Side-chain substitutions in a minibinder against putative nudix hydrolase 2

The target is putative nudix hydrolase 2 from Caenorhabditis.

Target sequence: MTSSATSPTNGVDKNKNEEMVATPANCPYQLFNQEVVWNGKWIQTRQVGFKTHTGQVGVWQSVHRNTKPVEASADGVSIIARVRKQGKLYIVLVKQYRIPCGKLCLELPAGLIDAGETAQQAAIRELKEETGYVSGKVVMESKLCFLDPGLTDDSQCLVVVDVDGDAPENQNPVQVLDSTESIEVLLVEQSALMAYVTNLDSSSIVVESTLLAYAMGIQFATI

Starting binder sequence: SIRIRIRTGDREIIIESDDDGIVTATLYNANGSIWSIVFFLDEDDDLTADVIDDVLRRLARRLR

This is the structural model for those sequences.
Amino acid sequence: MTSSATSPTNGVDKNKNEEMVATPANCPYQLFNQEVVWNGKWIQTRQVGFKTHTGQVGVWQSVHRNTKPVEASADGVSIIARVRKQGKLYIVLVKQYRIPCGKLCLELPAGLIDAGETAQQAAIRELKEETGYVSGKVVMESKLCFLDPGLTDDSQCLVVVDVDGDAPENQNPVQVLDSTESIEVLLVEQSALMAYVTNLDSSSIVVESTLLAYAMGIQFATI
Amino acid sequence: SIRIRIRTGDREIIIESDDDGIVTATLYNANGSIWSIVFFLDEDDDLTADVIDDVLRRLARRLR
Repeated sequence: MTSSATSPTNGVDKNKNEEMVATPANCPYQLFNQEVVWNGKWIQTRQVGFKTHTGQVGVWQSVHRNTKPVEASADGVSIIARVRKQGKLYIVLVKQYRIPCGKLCLELPAGLIDAGETAQQAAIRELKEETGYVSGKVVMESKLCFLDPGLTDDSQCLVVVDVDGDAPENQNPVQVLDSTESIEVLLVEQSALMAYVTNLDSSSIVVESTLLAYAMGIQFATI
Repeated sequence: SIRIRIRTGDREIIIESDDDGIVTATLYNANGSIWSIVFFLDEDDDLTADVIDDVLRRLARRLR
């Protein structure tokens, strides 16, 4: 089933097996010998040879998800969920332990896009599952962005969702989490967001970079 | 800074303020914190009292 199932093409020596990688006209590298180094259930690692216009040669290593649906625009969504409640404007955050980081992380609600879903549908579904907030109205969907493009093609859309926090269905929101998930929900008033983030004890909790950039954008939006 | 602790059964809520006027209300169960709300305390804002009341009702609802 995997693309590598039939051969490394050859049993041949490395000089005779250079396989050029097709690249767009704006690529400043010649790429060659792209290969999957390790393939797991959810991710794979790859490496590719590259040569610069000045003749420098190297290897670029990267991580890729195996889970993106064929026609999906992105791997996942992150949700800027704005909850208006009792005359105040809040943003919904989540806190969860992130095994790769070894820390609790403060983040926007987020999740992968399922097969057959749009980014907007995924945002509404993930918001309900992770936070319990329902009846949200999508206000904006961003273009595709990449989470750490020097290391991975992991990608997302940011989706802005407005929620009436005073609606009856949102008075006691209830999460629907997988058995492997443990997620705390926070409502943070937008005007307090940067101060809250700044005062976190960084020895025990860290802030995901998209959220931090959003908080800084709010704080420094004046001309 | 001000700290109010309200405990009932295996649940508690801690309401804290800091020197910058940020109020955090955190609901805990036996396994740790499960929900928080964070806002500026504005002395002239009648809506702050409504938020605090909602936090207390949230604690009561979860006790059933």

All structures and binding effects described here are computed predictions, not experimental observations.

Trial 1. The starting design, the first incumbent, has no reliable placement on the target, so its strand residue Val38 and loop residue Thr48 have no known partners. What does V38L/T48Q do?

Prediction: The variant scores below the incumbent. It is also unplaced, so contacts cannot explain the decline.

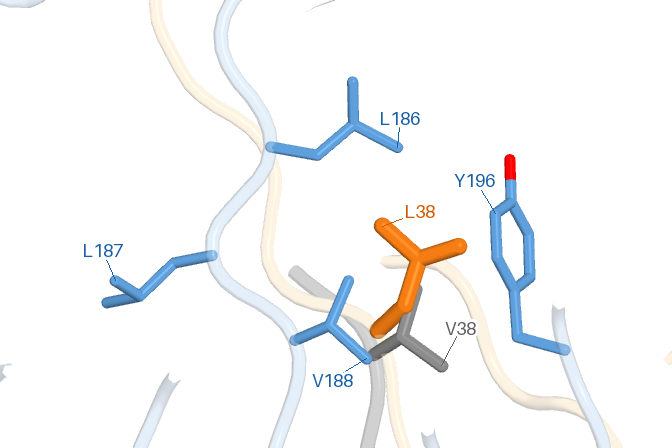
V38L near target Leu186, Leu187, Val188 and Tyr196, with the old side chain gray, the new one orange and target residues blue. Here and below, any dashes link polar atoms that lie close in one sampled model; the text goes by what most predictions agree on, which may be fewer bonds.

Trial 2. Binder Thr24 and Val38 lie on neighboring strands, without defined contacts. How does T24M/V38Y compare?

Prediction: It is predicted to bind worse and remains undocked. Both substitutions at position 38 enlarge the valine, which may be unwelcome, but neither is tested alone.

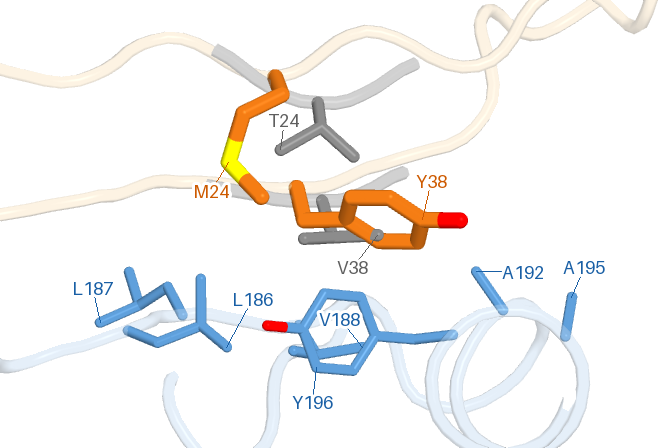
T24M/V38Y near target Leu186, Val188, Ala192 and Tyr196.

Trial 3. Binder Ser36, on a strand, and Arg58, on the helix, have no assignable partners. What follows from S36V/R58Q?

Prediction: The pair is predicted to be neutral, and the incumbent stays. Valine generally suits strands, yet no dependable interface appears.

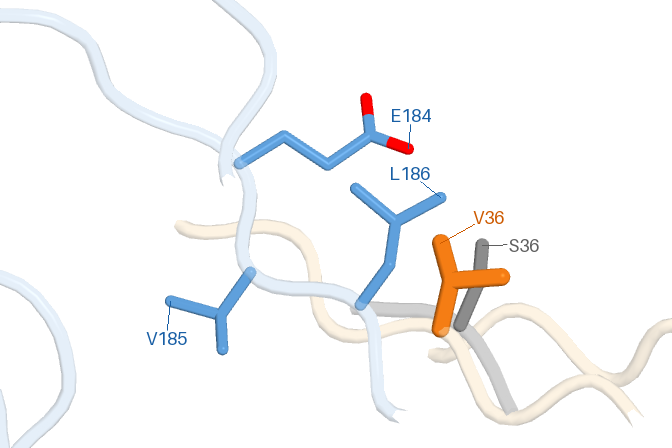
S36V near target Glu184, Val185 and Leu186.

Trial 4. Binder Phe40 shares a strand with Ser36 and likewise lacks established contacts. How does S36A/F40L fare?

Prediction: The calculation neither favors nor disfavors it. Removing the hydroxyl and the aromatic ring leaves the placement unresolved, and neither change is kept.

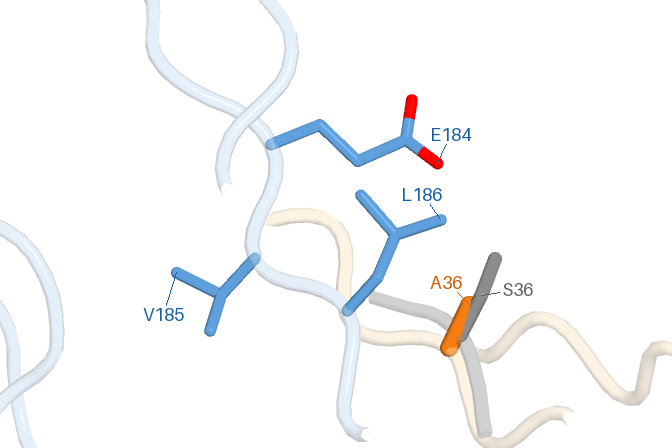
S36A near target Glu184, Val185 and Leu186.

Trial 5. With binder Phe40 and Arg58 still lacking known partners, what is the effect of the conservative pair F40Y/R58K?

Prediction: It scores about level with the incumbent and is not adopted. Contacts do emerge: Tyr40 hydrogen-bonds through its backbone to target Glu189 and rests against Ser191 and Ala192, while Lys58 grazes target Lys85 and Gln86. They bring no clear predicted gain.

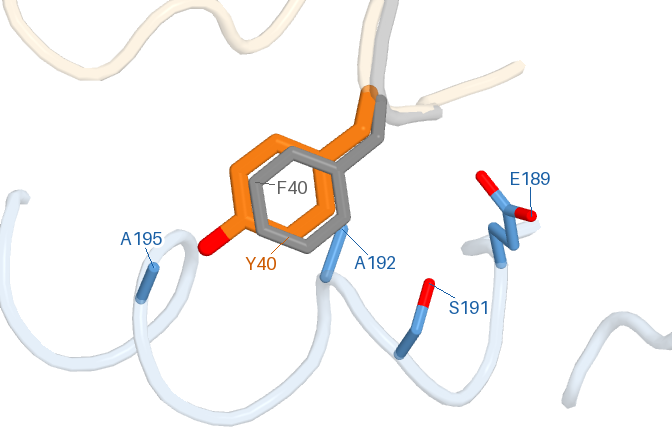
F40Y beside target Glu189, Ser191, Ala192 and Ala195.

Trial 6. Neither binder Ile34, on a strand, nor Leu47, in a loop, has a defined contact. What does I34W/L47F do?

Prediction: These larger aromatic residues are predicted to be harmful together. Without a trustworthy pose, the cause is unknown.

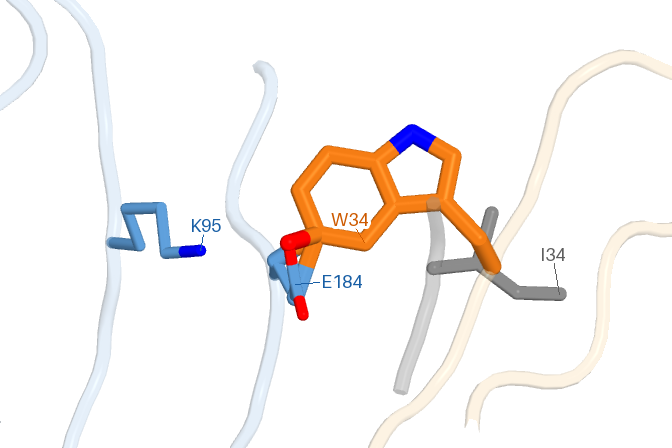
I34W near target Lys95 and Glu184.

Trial 7. Binder strand residue Thr26, like Leu47, has no identified partner. How does T26S/L47M compare?

Prediction: The pair is predicted to be harmless but brings no benefit. The binder stays undocked and the incumbent stands.

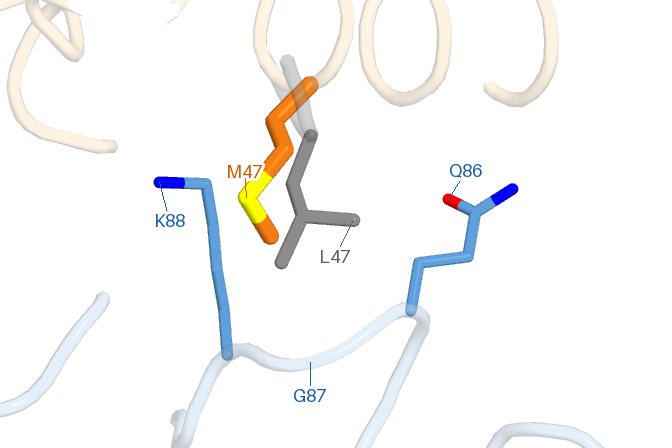
L47M near target Gln86, Gly87 and Lys88.

Trial 8. Binder Ser36 and helix residue Arg61 have no established contacts. What follows from S36T/R61D?

Prediction: The variant scores far above the incumbent and replaces it. Thr36 forms backbone-to-backbone hydrogen bonds with target Val185 and Leu187 and lies against Leu186, pairing a binder strand with a target strand. Asp61 makes a salt bridge with target Lys85 and contacts Gln171.

Threonine's branched side chain probably steadies the strand, and the charge reversal turns possible repulsion from the lysine into attraction. Valine at 36 is also branched but gives no gain in trial 3, so branching alone seems insufficient. Neither substitution can take sole credit.

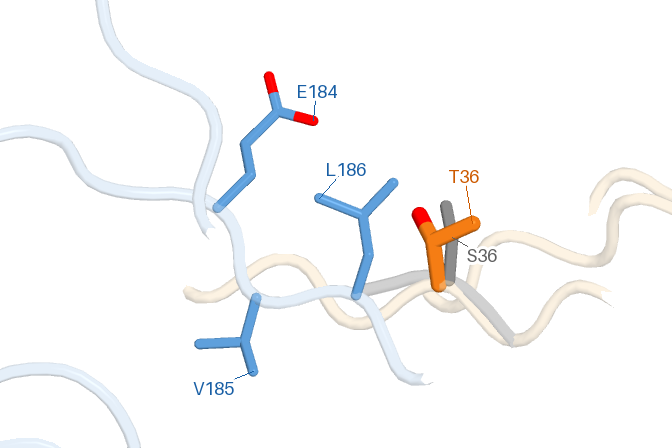
S36T beside target Glu184, Val185 and Leu186.

Trial 9. Binder Thr36 pairs with the target strand. Arg58 hydrogen-bonds to target Tyr90 and, through its backbone, to Lys85, while sitting near the like-charged Lys88. How does T36F/R58I fare?

Prediction: It is strongly disfavored by the calculation, and the defined binding mode disappears. A phenyl ring may be too bulky beside target Leu186, though Ile58 could share the blame.

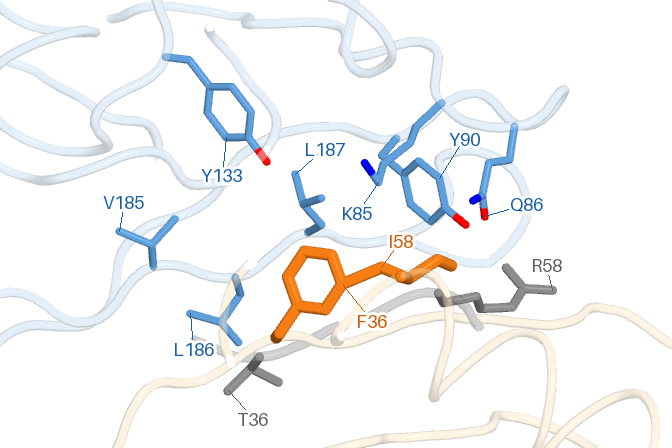
T36F/R58I with target Lys85, Tyr90, Val185, Leu186 and Leu187.

Trial 10. Binder Thr36 lies against target Leu186, and Asp61 forms the salt bridge with target Lys85. What does T36L/D61S do?

Prediction: This variant is predicted to bind far worse and cannot be placed reliably. Serine cannot form the salt bridge, and leucine, like phenylalanine, may fit poorly where the strands meet.

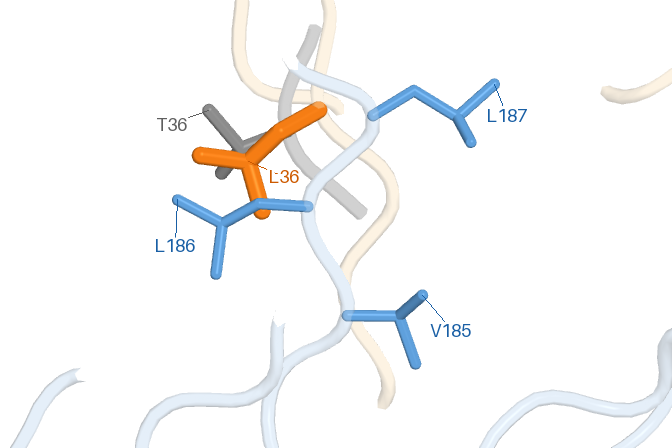
T36L overlaid on the incumbent's pose, with target Val185, Leu186 and Leu187.

Trial 11. Binder Asp61 engages target Lys85 and Gln171, while the terminal Arg64 only brushes Gln171. What is the effect of D61S/R64E?

Prediction: The pair is predicted to be deleterious, though the binder stays docked. Ser61 hydrogen-bonds to the backbone of target Gln171, and Glu64 to target Asn172, but these apparently do not make up for the salt bridge. Since Ser61 is compatible with docking here, Leu36 probably contributes to the larger loss in trial 10.

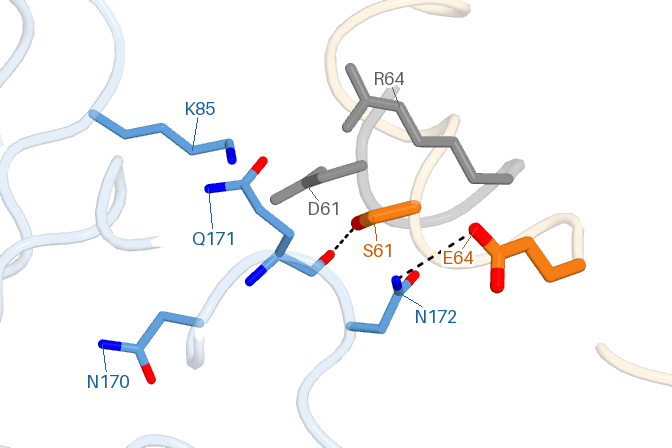
D61S/R64E with target Lys85, Asn170, Gln171 and Asn172.

Trial 12. The backbone of binder Arg57 hydrogen-bonds to target Gln86, and Arg58 bonds to target Lys85 and Tyr90. How does R57L/R58Y compare?

Prediction: It scores below the incumbent. Leu57 finds no lasting partner, and Tyr58 leans on target Leu187 instead. Binder Phe39 gains packing with target Lys88 and Tyr90, but binder Asp18 and Ile22 lose target Asn199 and Ala195. Such distant changes suggest that the binder shifts as a whole.

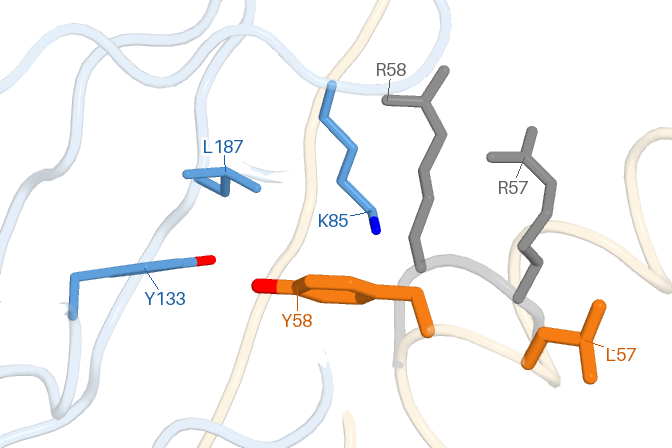
R57L/R58Y with the old binder overlaid on the new pose, showing target Lys85, Tyr133 and Leu187.

Trial 13. Binder Ile34 rests on target Glu184 and pairs its backbone with Val185, while Arg58 reaches target Lys85 and Tyr90. What follows from I34V/R58A?

Prediction: The calculation disfavors the pair. Val34 preserves the isoleucine's contacts, whereas Ala58 only skims target Lys85 and Gln86 and no longer reaches Tyr90. The short alanine is the likelier culprit, even though it removes a positive charge near target Lys88.

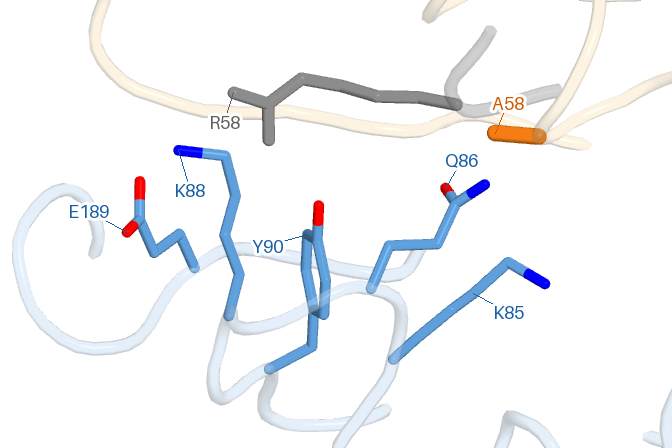
R58A with target Lys85, Gln86, Lys88 and Tyr90.

Trial 14. Binder Arg58 bonds to target Lys85 and Tyr90 near the positive Lys88. Arg62 hydrogen-bonds to target Tyr133 and contacts Pro173. How does R58M/R62F fare?

Prediction: It is predicted to bind better and becomes the incumbent. Met58 nestles against target Lys85 and Tyr90, and Phe62 against target Pro173 and Leu187. Binder Trp35 also gains contact with target Tyr133, and the Phe40 backbone bonds to target Glu189.

Methionine plausibly keeps arginine's reach without its charge, offering a length and flexibility that alanine, isoleucine and tyrosine do not combine. Phenylalanine suits the nonpolar proline and leucine. Their separate contributions are unknown.

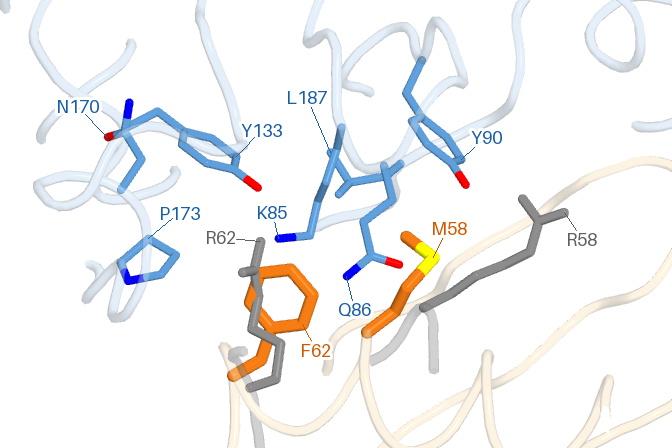
R58M/R62F with target Lys85, Tyr90, Tyr133, Pro173 and Leu187.

Trial 15. Binder Ile34 contacts target Glu184 and Val185, and Ile37, on the same strand, lies against target Tyr90. What does I34Y/I37E do?

Prediction: The pair is predicted to be very harmful, leaving no dependable pose. Glutamate puts a charge where a hydrophobic side chain meets the target's ring. An aromatic residue at 34 also accompanies the decline in trial 6, so either substitution may be responsible.

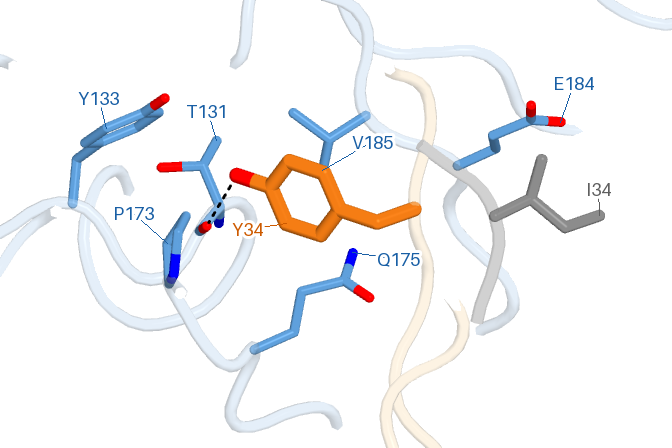
I34Y with target Tyr133, Pro173, Glu184 and Val185.

Trial 16. Binder Ile37 rests on target Tyr90, and Phe39 on target Lys88 and Glu189. What is the effect of I37T/F39S?

Prediction: The variant scores far below the incumbent and loses its defined placement. Smaller, polar side chains probably strip away hydrophobic surface that supports the strand pairing.

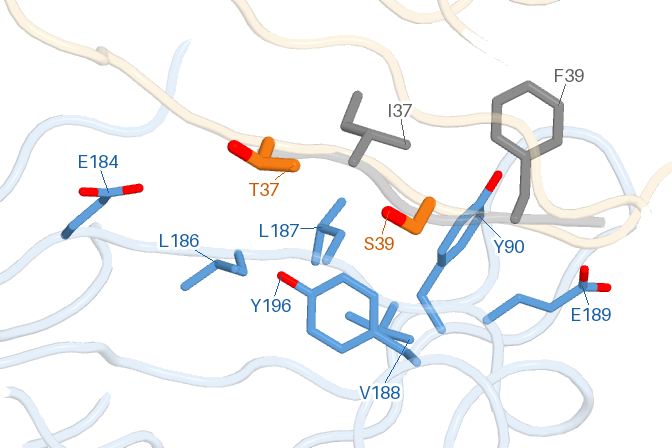
I37T/F39S with target Tyr90, Leu187, Val188 and Glu189.

Trial 17. Binder strand residue Ile22 touches target Ala195. Arg64 now lies against target Asn172, hydrogen-bonding to it and to the backbone of Pro173. How does I22L/R64Q compare?

Prediction: The pair is predicted to be beneficial and is carried forward. Leu22 keeps the contact with target Ala195, while Gln64 gives up the hydrogen bonds and only brushes target Asn172, Pro173 and Val174. The contacts do not explain the gain, but the terminal arginine's bonds appear dispensable.

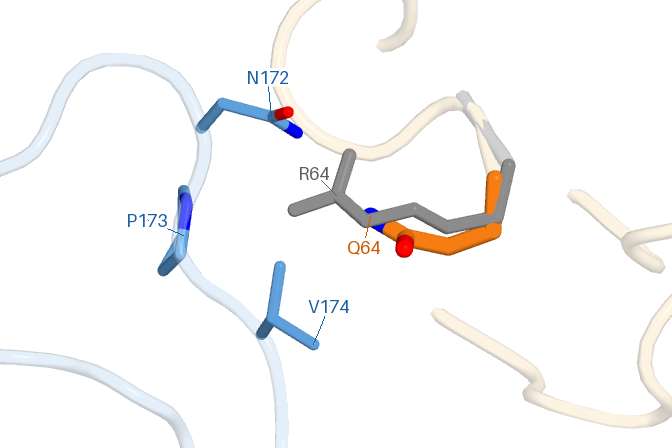
R64Q with target Asn172, Pro173 and Val174.

Trial 18. Binder loop residue Asp20 has no persistent partner, and Thr24 only grazes target Tyr196. What follows from D20N/T24V?

Prediction: It is predicted to bind much worse, and the incumbent stays. Asn20 remains without a partner, and Val24 packs more fully against target Tyr196. Elsewhere some contacts form, but binder Ile34, Trp35 and Phe62 lose their packing with target Glu184, Thr131 and Leu187, respectively. A closer local fit may disturb the wider interface, though the lost charge at 20 could also matter.

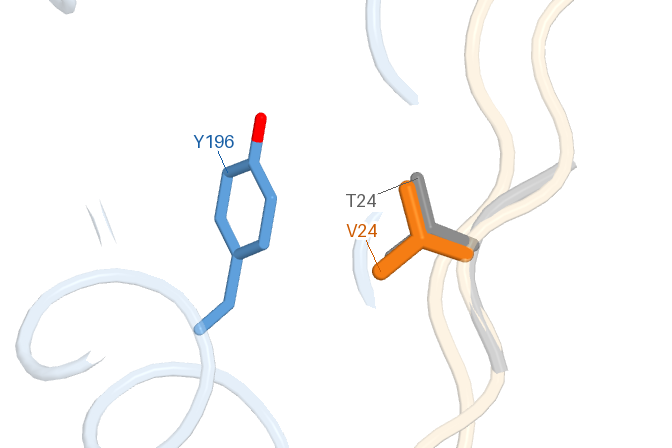
T24V beside target Tyr196.

The best design overall comes from trial 17 and carries I22L/S36T/R58M/R61D/R62F/R64Q. It scores far above the starting design, and its interface is modelled with confidence.

Final binder sequence: SIRIRIRTGDREIIIESDDDGLVTATLYNANGSIWTIVFFLDEDDDLTADVIDDVLRMLADFLQ

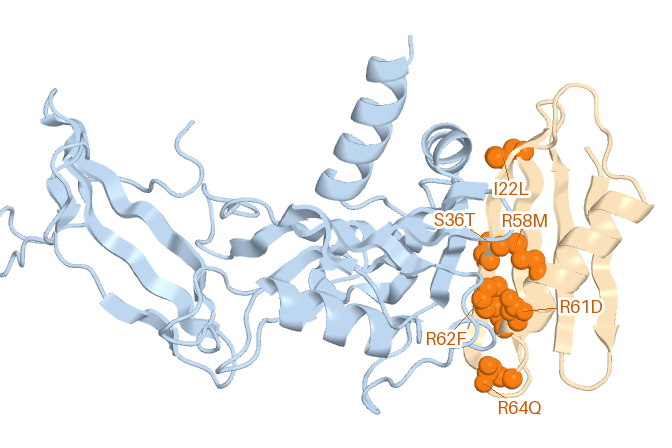
The whole final complex, with the target pale blue, the binder pale orange and side chains that differ from the start as orange spheres.

For this target, the predictions favor a binder strand that pairs its backbone with target Val185, Leu187 and Glu189, here through binder Ile34, Thr36, Val38 and Phe40. Compact, branched side chains suit positions 34, 36 and 38, with threonine at 36. Large hydrophobic residues supply the surrounding packing: binder Trp35 against target Thr131, Tyr133, Pro173 and Val185, Phe39 against target Glu189, and Phe40 against target Ser191, Ala192 and Ala195. Binder Leu22 and Asp18 extend the interface along that target helix, packing with Ala195 and hydrogen-bonding to Asn199, respectively.

On the binder's helix, the predictions favor a long, flexible, uncharged residue at 58 against target Lys85 and Tyr90, an acid at 61 to pair with Lys85, and an aromatic ring at 62 against target Pro173 and Leu187.

They disfavor variants with bulkier residues at 34, 36 or 38, polar ones at 37 and 39, alanine, isoleucine or tyrosine at 58, or loss of the acid at 61, as well as D20N/T24V. Because every trial changes a pair of residues, each single-position preference remains an inference.